Fitting a nanobody to a TfoX domain

The binder covers a patch of strands and loops on a bacterial TfoX N-terminal domain-containing protein, a surface that mixes methionines and phenylalanines with charged side chains.

Target sequence: MAYDTGLAERIREQLRGNLYITEKKMFGGLCFLHDGNMLCGIVKDELMLRTGPDLYAILLTKPYAREMDFTGRPMKGMLIVETQGFSEDTDLKWWLDQVLVFVSALPPKVNQKRLPTARP

Starting nanobody: ELQLVESGGGLVQAGGSLTVSCAASGDISGLINVGWSRQAPGKERELVAEIVFRNYIDYADTVKGRFTISRDNAKNTLYLQMNSLKPEDTAMYYCAAMELDPDGSIIDHWGQGTQVTVSG

Predicted starting complex, target first:
Amino acid sequence: MAYDTGLAERIREQLRGNLYITEKKMFGGLCFLHDGNMLCGIVKDELMLRTGPDLYAILLTKPYAREMDFTGRPMKGMLIVETQGFSEDTDLKWWLDQVLVFVSALPPKVNQKRLPTARP
Amino acid sequence: ELQLVESGGGLVQAGGSLTVSCAASGDISGLINVGWSRQAPGKERELVAEIVFRNYIDYADTVKGRFTISRDNAKNTLYLQMNSLKPEDTAMYYCAAMELDPDGSIIDHWGQGTQVTVSG
């Protein structure tokens, strides 16, 4: 996988005991969900965070935070933190706590179960 | 829905070169991740090359220096130039992309694959 597995373990430690957390492997990345809602993710060695619309502008002012790096079309409510921004576990915890406040208040996403088939 | 269609696979002799292409049905310049994975018979799918966010490029160790990923955003096309091919590069090559939906969902898109066979 192309994502930082050490960062994945740090996130697992911070979220230990939260029974609503699940993981989903993605192409080139790892996503953490809270009750089916995207909470954060790892792409390469950077932290992708779902801040929601209310805190986005404030959190974007933090050191090492930047807009999602699209072709000049930032997605409000989502940001990237570079590795220096969470080098300490207390910084990582702080970021995760911010996004948990927003994401844990969202309605659960219920994935429809599919019957097993030879071809989906 | 974004569709990915690979082409350019075929039979090539060891030491040879081949370019595979991936035509996307929509804009790929704003995706979180685009890239190539491969699956050899009896093996798990493995990441080969990827472009993360806009311009971070990474390669599997087994292909570094031999393979080059590139993207033509005007044509919505992703390329993999494969040089110095070895029989071990024989696999089905899949184009893949990681998309962030406006509702915060992360979606993998996969093509159907193109077969590359390297005879020694």

All structures and binding effects here come from computation, with nothing measured. Numbering is sequential along each chain. Every swap is in the binder, and each mutant is built on and compared with the running best, initially the starting nanobody.

Q: Are Y56R, L100I and D101G together predicted to be deleterious to binding?

A: No, they are neutral, and the start remains the running best. In CDR2, Arg56 forms salt bridges with target Asp45 and Glu46, where tyrosine only grazed the surface. In CDR3, Ile100 trades target Met78 for Met38 and Met48, while Gly101 makes no lasting contact. Binder Ser105 loses its hydrogen bond to target Lys109, which may offset the gains.

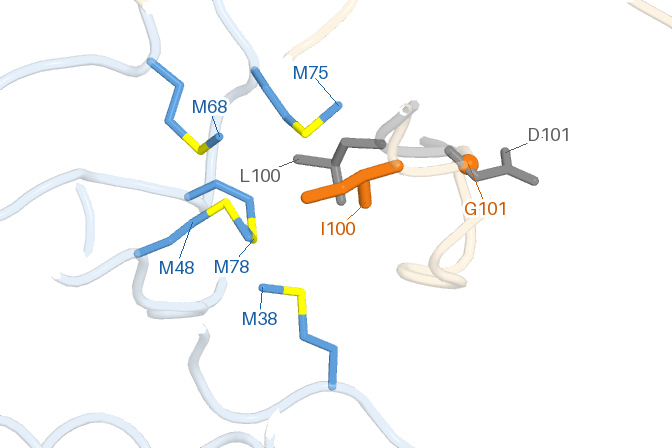
L100I and D101G near target Met38, Met48 and Met75, with old side chains gray, new ones orange and target residues blue. Only one of the repeated predictions is pictured each time, with dashes for its possible hydrogen bonds; the description keeps to bonds found in a majority of the models.

Q: Is predicted binding lower or higher after N33W, Y56W and L100Y?

A: Much lower. The mutant cannot be placed reliably, so its contacts are unknown. Binder Asn33 lay against target Phe27, and Leu100 against target Met75 and Met78. Large rings may crowd these spots, but no single swap can be blamed.

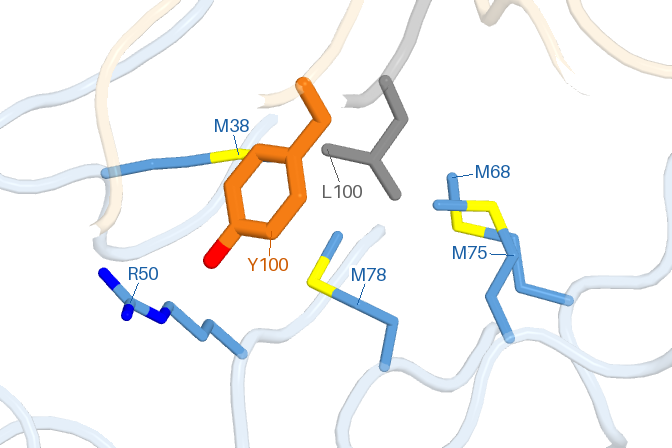
L100Y near target Met38, Met75 and Met78.

Q: Can the N33Q, M98I and I106M mutant out-bind the running best in the model?

A: No, it falls short. Gln33 gains a hydrogen bond to the backbone of target Phe27, but Ile98 trades target Val43 for Phe27, and Met106 loses target Met38. Poorer hydrophobic fit along CDR3 may outweigh the new bond.

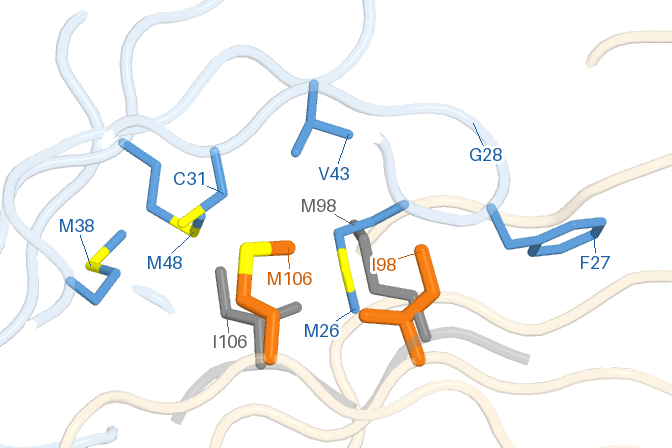
I106M and M98I near target Met26, Met38 and Val43.

Q: Does G104F improve predicted binding?

A: Yes, and it becomes the running best. Glycine hardly reached the target, whereas the new CDR3 ring rests against target Arg50, Met75, Gly77 and Met78. Flexible methionines mould well around aromatic rings, and this burial probably outweighs the lost backbone hydrogen bond between binder Asp103 and target Arg50.

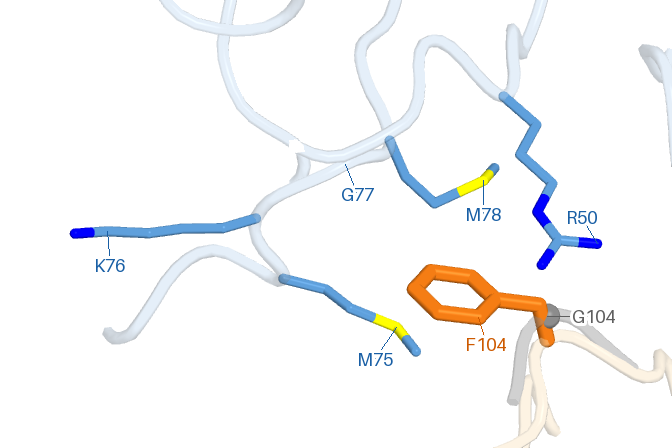
G104F beside target Arg50, Met75, Gly77 and Met78.

Q: What is the expected affinity change for M98F?

A: A large decrease. Met98 touched target Met26, Gly28 and Val43, while the ring meets Met26 and Phe27. Binder Ile32 also loses target Met68, and binder Arg54 its salt bridge to target Asp69. In these surroundings, the rigid ring seems to shift neighbouring loops.

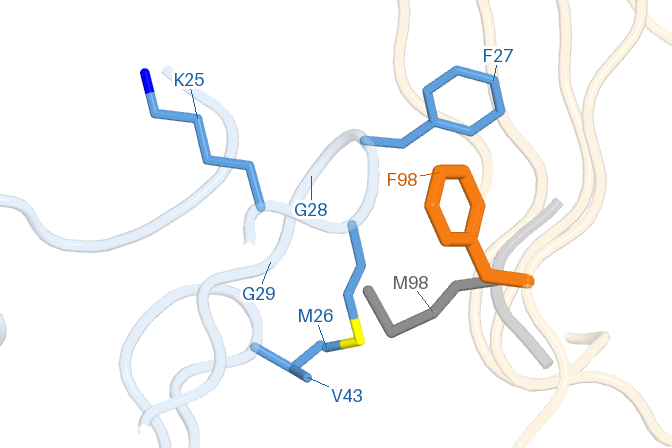
M98F near target Met26, Phe27 and Val43.

Q: Good or bad for predicted binding: I32D, F104Y and D108M?

A: Very bad, with no dependable binding position. Ile32 sat among target Met48, Met68 and Phe70, where burying a charge should be costly. Methionine also lacks the carboxylate of Asp108, which hydrogen-bonded to the backbone of target Phe27. The effect of Tyr104 cannot be separated from these.

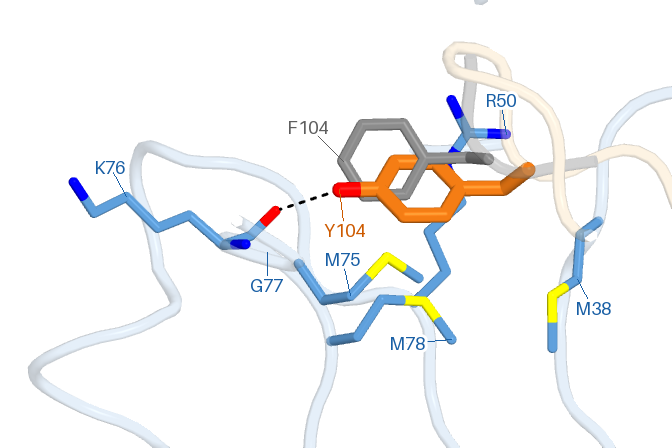
F104Y near target Arg50, Met75 and Met78.

Q: Is S105G expected to be deleterious to binding?

A: Yes, deleterious. The serine's hydrogen bond to target Lys109 disappears, and neighbouring binder Phe104 slips off target Arg50 and Met75. Glycine may loosen the loop as well as removing a hydroxyl.

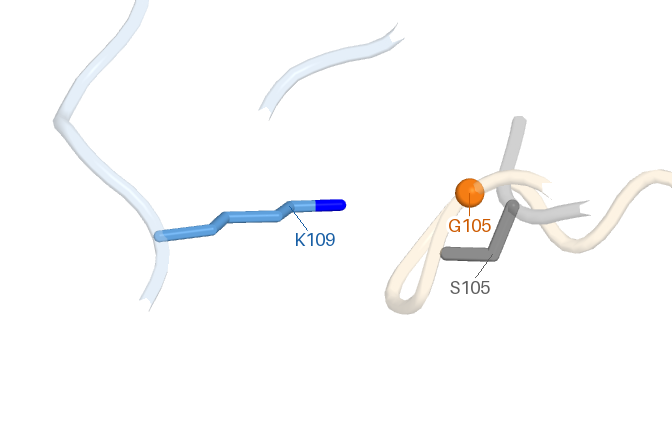
S105G beside target Lys109.

Q: Is modelled binding lower or higher after G30W, I32F and L100W?

A: Far lower, and no trustworthy complex emerges. Gly30 only skimmed the surface, but Ile32 and Leu100 already nestled against target Met68 and Phe70. Enlarging all three plausibly overfills the interface.

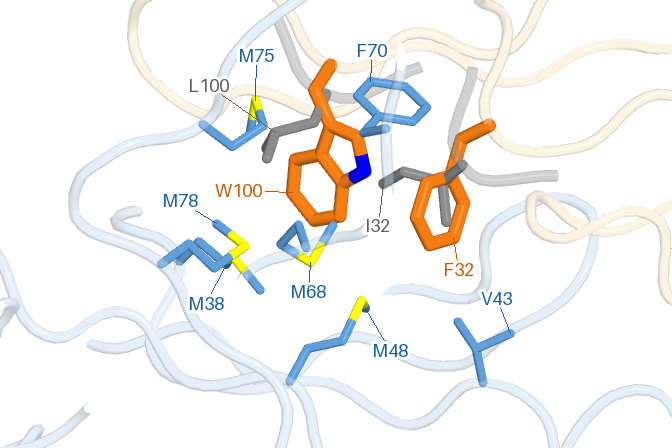
L100W and I32F near target Met48, Met68 and Phe70.

Q: Is the D27S, N33D and D108G mutant predicted to out-bind the running best?

A: No, it falls far short, and its placement is uncertain. Binder Asp27 had no regular partner, but Asn33 and Asp108 both touched target Phe27. Putting a charge beside that ring while removing a hydrogen bond to its backbone may explain the drop.

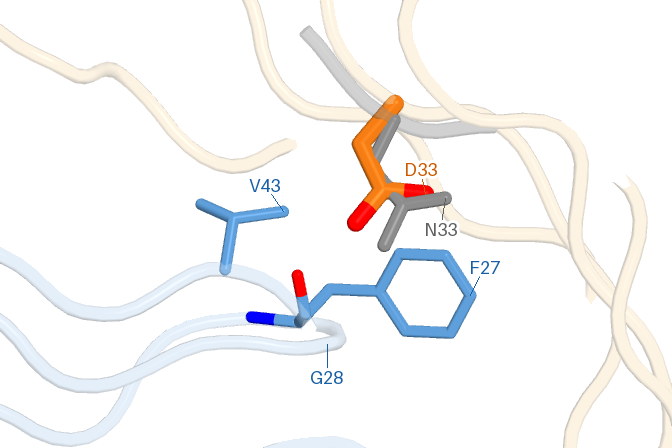
N33D laid onto the earlier design's pose, near target Phe27, Gly28 and Val43.

Q: Does D103E improve computed binding?

A: No, it's roughly neutral, so Asp103 stays. Glutamate keeps the backbone hydrogen bond to target Lys109 but loses the salt bridge, suggesting that this charge pair adds little.

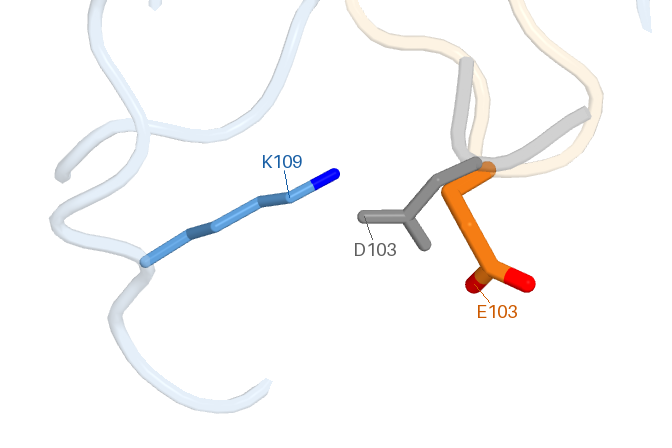
D103E beside target Lys109.

Q: What is the expected affinity change for L31I, Y56R and L100I?

A: An increase, and all three join the running best. Ile31 in CDR1 reaches target Phe70, where leucine had no lasting contact. Arg56 pairs with target Asp45, and Ile100 settles against target Met38, Met48 and Met75. Binder Asn33 gains a hydrogen bond to the backbone of target Phe27, and binder Glu50 a salt bridge to target Lys44. Y56R and L100I also appear in the neutral first mutant, so the difference could lie in Ile31, Phe104 or keeping Asp101.

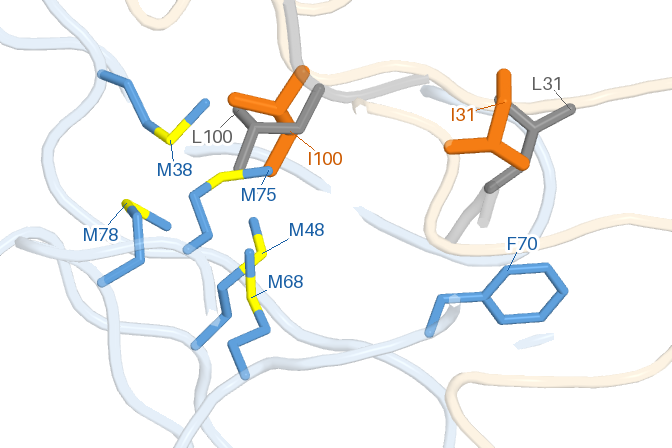
L100I and L31I near target Met38, Met48, Phe70 and Met75.

Q: Good or bad for modelled binding: I107V?

A: Neither, and the swap is dropped. Although this position lies in CDR3, neither side chain consistently meets the target.

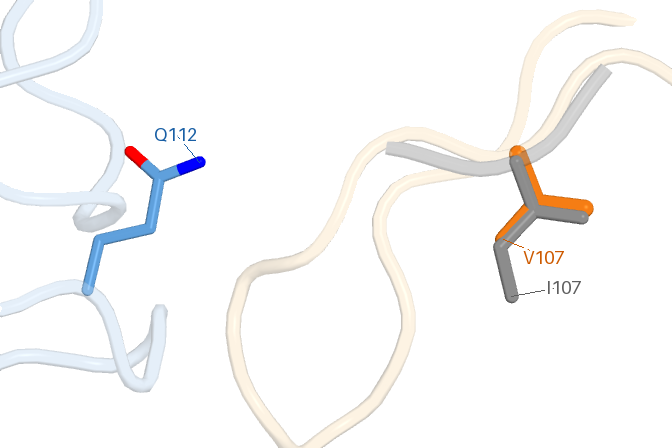
I107V near target Gln112.

Q: Is I28F predicted to be deleterious to binding?

A: No, it is neutral, and Ile28 stays. Both side chains merely brush target Thr71. Binder Glu50 and Val52 lose their contacts with target Lys44 at no evident cost.

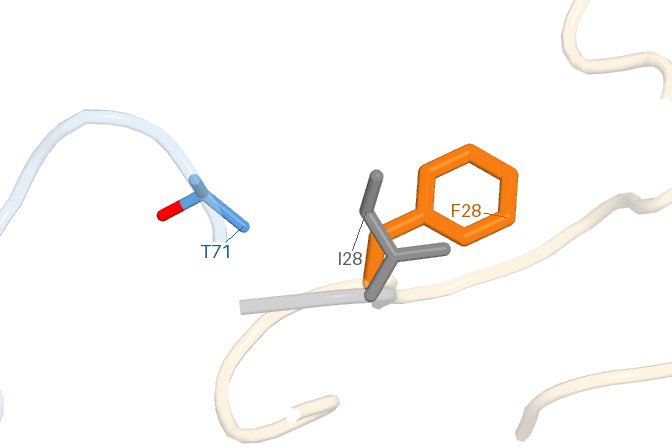
I28F beside target Thr71.

Q: Is predicted binding lower or higher after I57L?

A: Neither; it is essentially the same, so Ile57 stays. This CDR2 position has no regular target partner before or after.

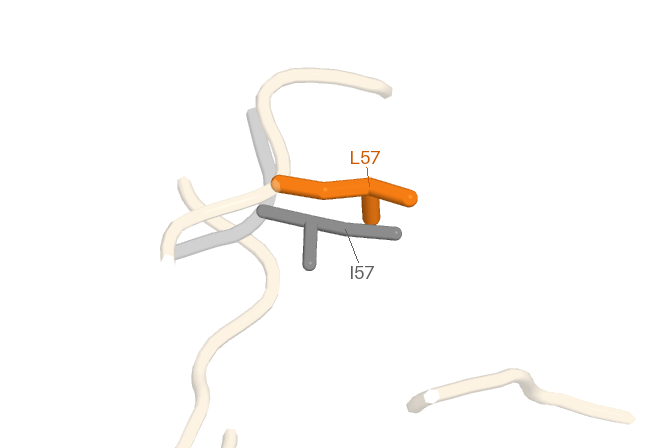
I57L, with no target residue close enough to draw.

Q: Can the D101L and I106P mutant out-bind the running best in the prediction?

A: Yes, it can, and both swaps are kept. Pro106 retains isoleucine's backbone hydrogen bond to target Lys24 and its contacts with target Met26, Cys31 and Met38, and adds target Leu33. Binder Ile100 loses target Met48. Proline may also stiffen the loop. Leu101, like the aspartate, stays clear of the target, though it could contribute indirectly.

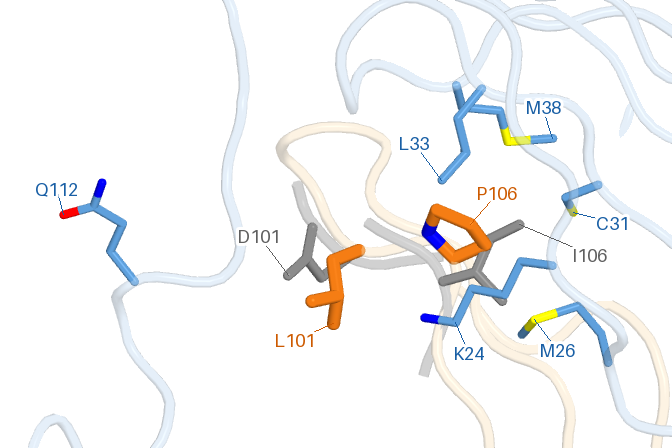
I106P and D101L near target Lys24, Met26, Cys31 and Leu33.

Q: Do I32V, V52L and F53S improve predicted binding?

A: Yes, and this mutant becomes the running best. Val32 adds target Val43 to its methionine contacts, while Leu52 leaves Val43 and stays against target Lys44. Ser53 gives up the ring's contacts with target Val43, Met68 and Ile80, but hydrogen-bonds to target Arg66 and touches Phe70. Smaller side chains at 32 and 53 may let the loops seat better, even though binder Arg54 now approaches the similarly charged target Arg66.

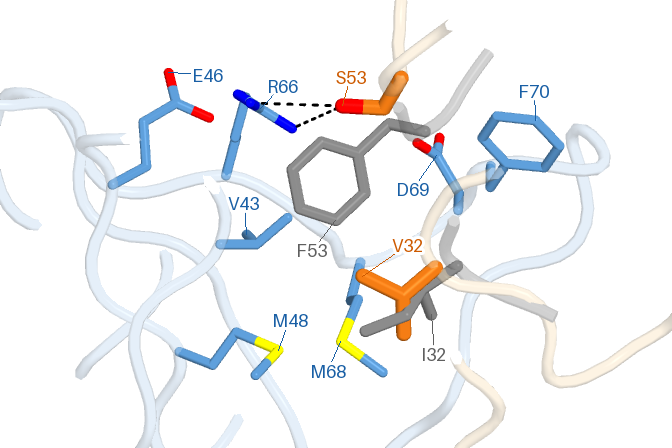
F53S and I32V near target Val43, Arg66, Met68 and Phe70.

Q: What is the expected affinity change for M98F on this running best?

A: None to speak of, so Met98 stays. The ring keeps target Met26 and Met48 and adds Phe27, Cys31 and Val43 without benefit. Its earlier heavy penalty is gone, perhaps because the intervening swaps leave it more room.

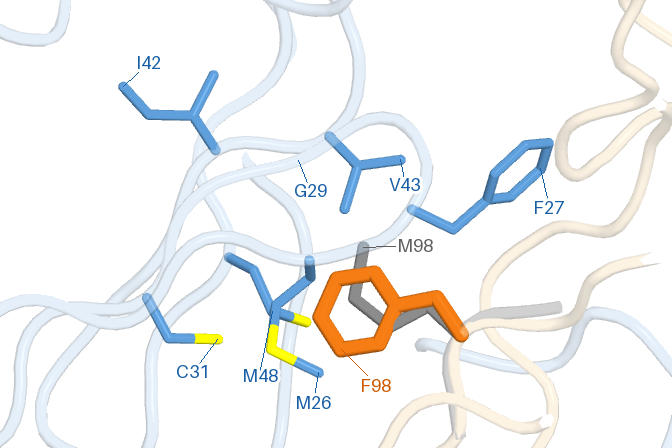
M98F near target Met26, Phe27, Cys31, Val43 and Met48.

Q: Good or bad for predicted binding: D108E?

A: Neither good nor bad, and Asp108 stays. Glutamate no longer leans on target Phe27, but keeps the hydrogen bond to its backbone and the contact with target Met26, which may be what matters here.

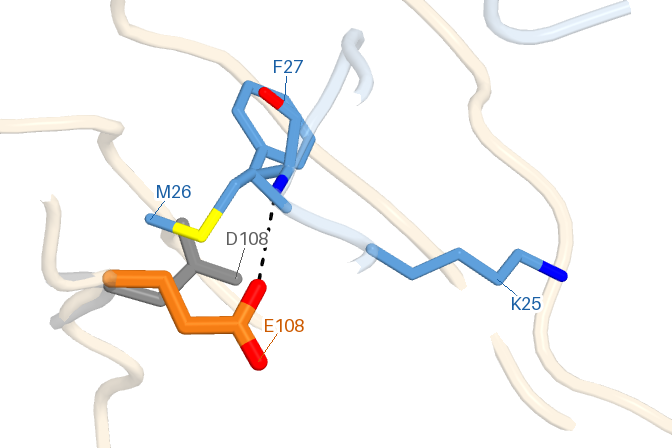
D108E beside target Lys25, Met26 and Phe27.

The overall best design carries L31I, I32V, V52L, F53S, Y56R, L100I, D101L, G104F and I106P. It is predicted to bind far better than the start, with a confidently modelled interface.

Final sequence: ELQLVESGGGLVQAGGSLTVSCAASGDISGIVNVGWSRQAPGKERELVAEILSRNRIDYADTVKGRFTISRDNAKNTLYLQMNSLKPEDTAMYYCAAMEILPDFSPIDHWGQGTQVTVSG

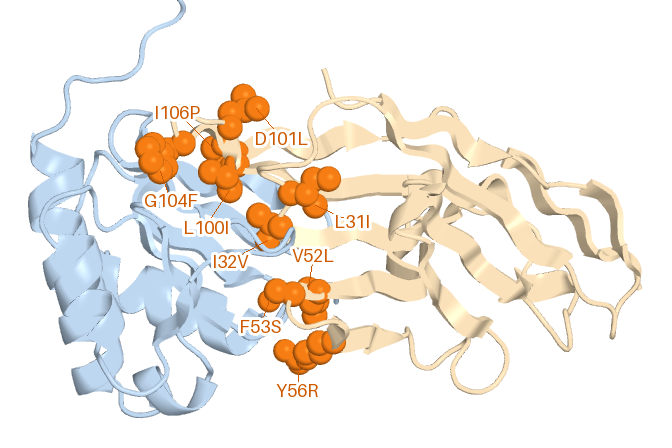
The whole final complex, with the target pale blue, the binder pale orange and side chains that differ from the start as orange spheres.

Against this target, the predictions favor a CDR3 that covers the methionine-rich surface with well-fitted hydrophobic side chains: Met98, Ile100, Pro106 and Phe104. The ring at 104, against target Met75 and Met78, is the only gain traced to a single swap. They also favor polar anchors, with Ser105 bonding to target Lys109 and either aspartate or glutamate at 108 bonding to the backbone of target Phe27. Binder Asn33, Leu47, Ala96 and Trp110 surround that same phenylalanine.

In the other loops, where the evidence comes from grouped swaps, the predictions favor aliphatic Ile31 against target Phe70, compact Val32 against target Val43, Met48 and Met68, small polar Ser53 beside target Arg66, and positive Arg56 facing target Asp45.

They disfavor glycine at binder position 105, several new bulky rings at once, and combinations that put an acid at 32 or 33 while removing the one at 108. Phenylalanine at 98 is at best tolerated, so extra contacts alone are no sign of better predicted binding.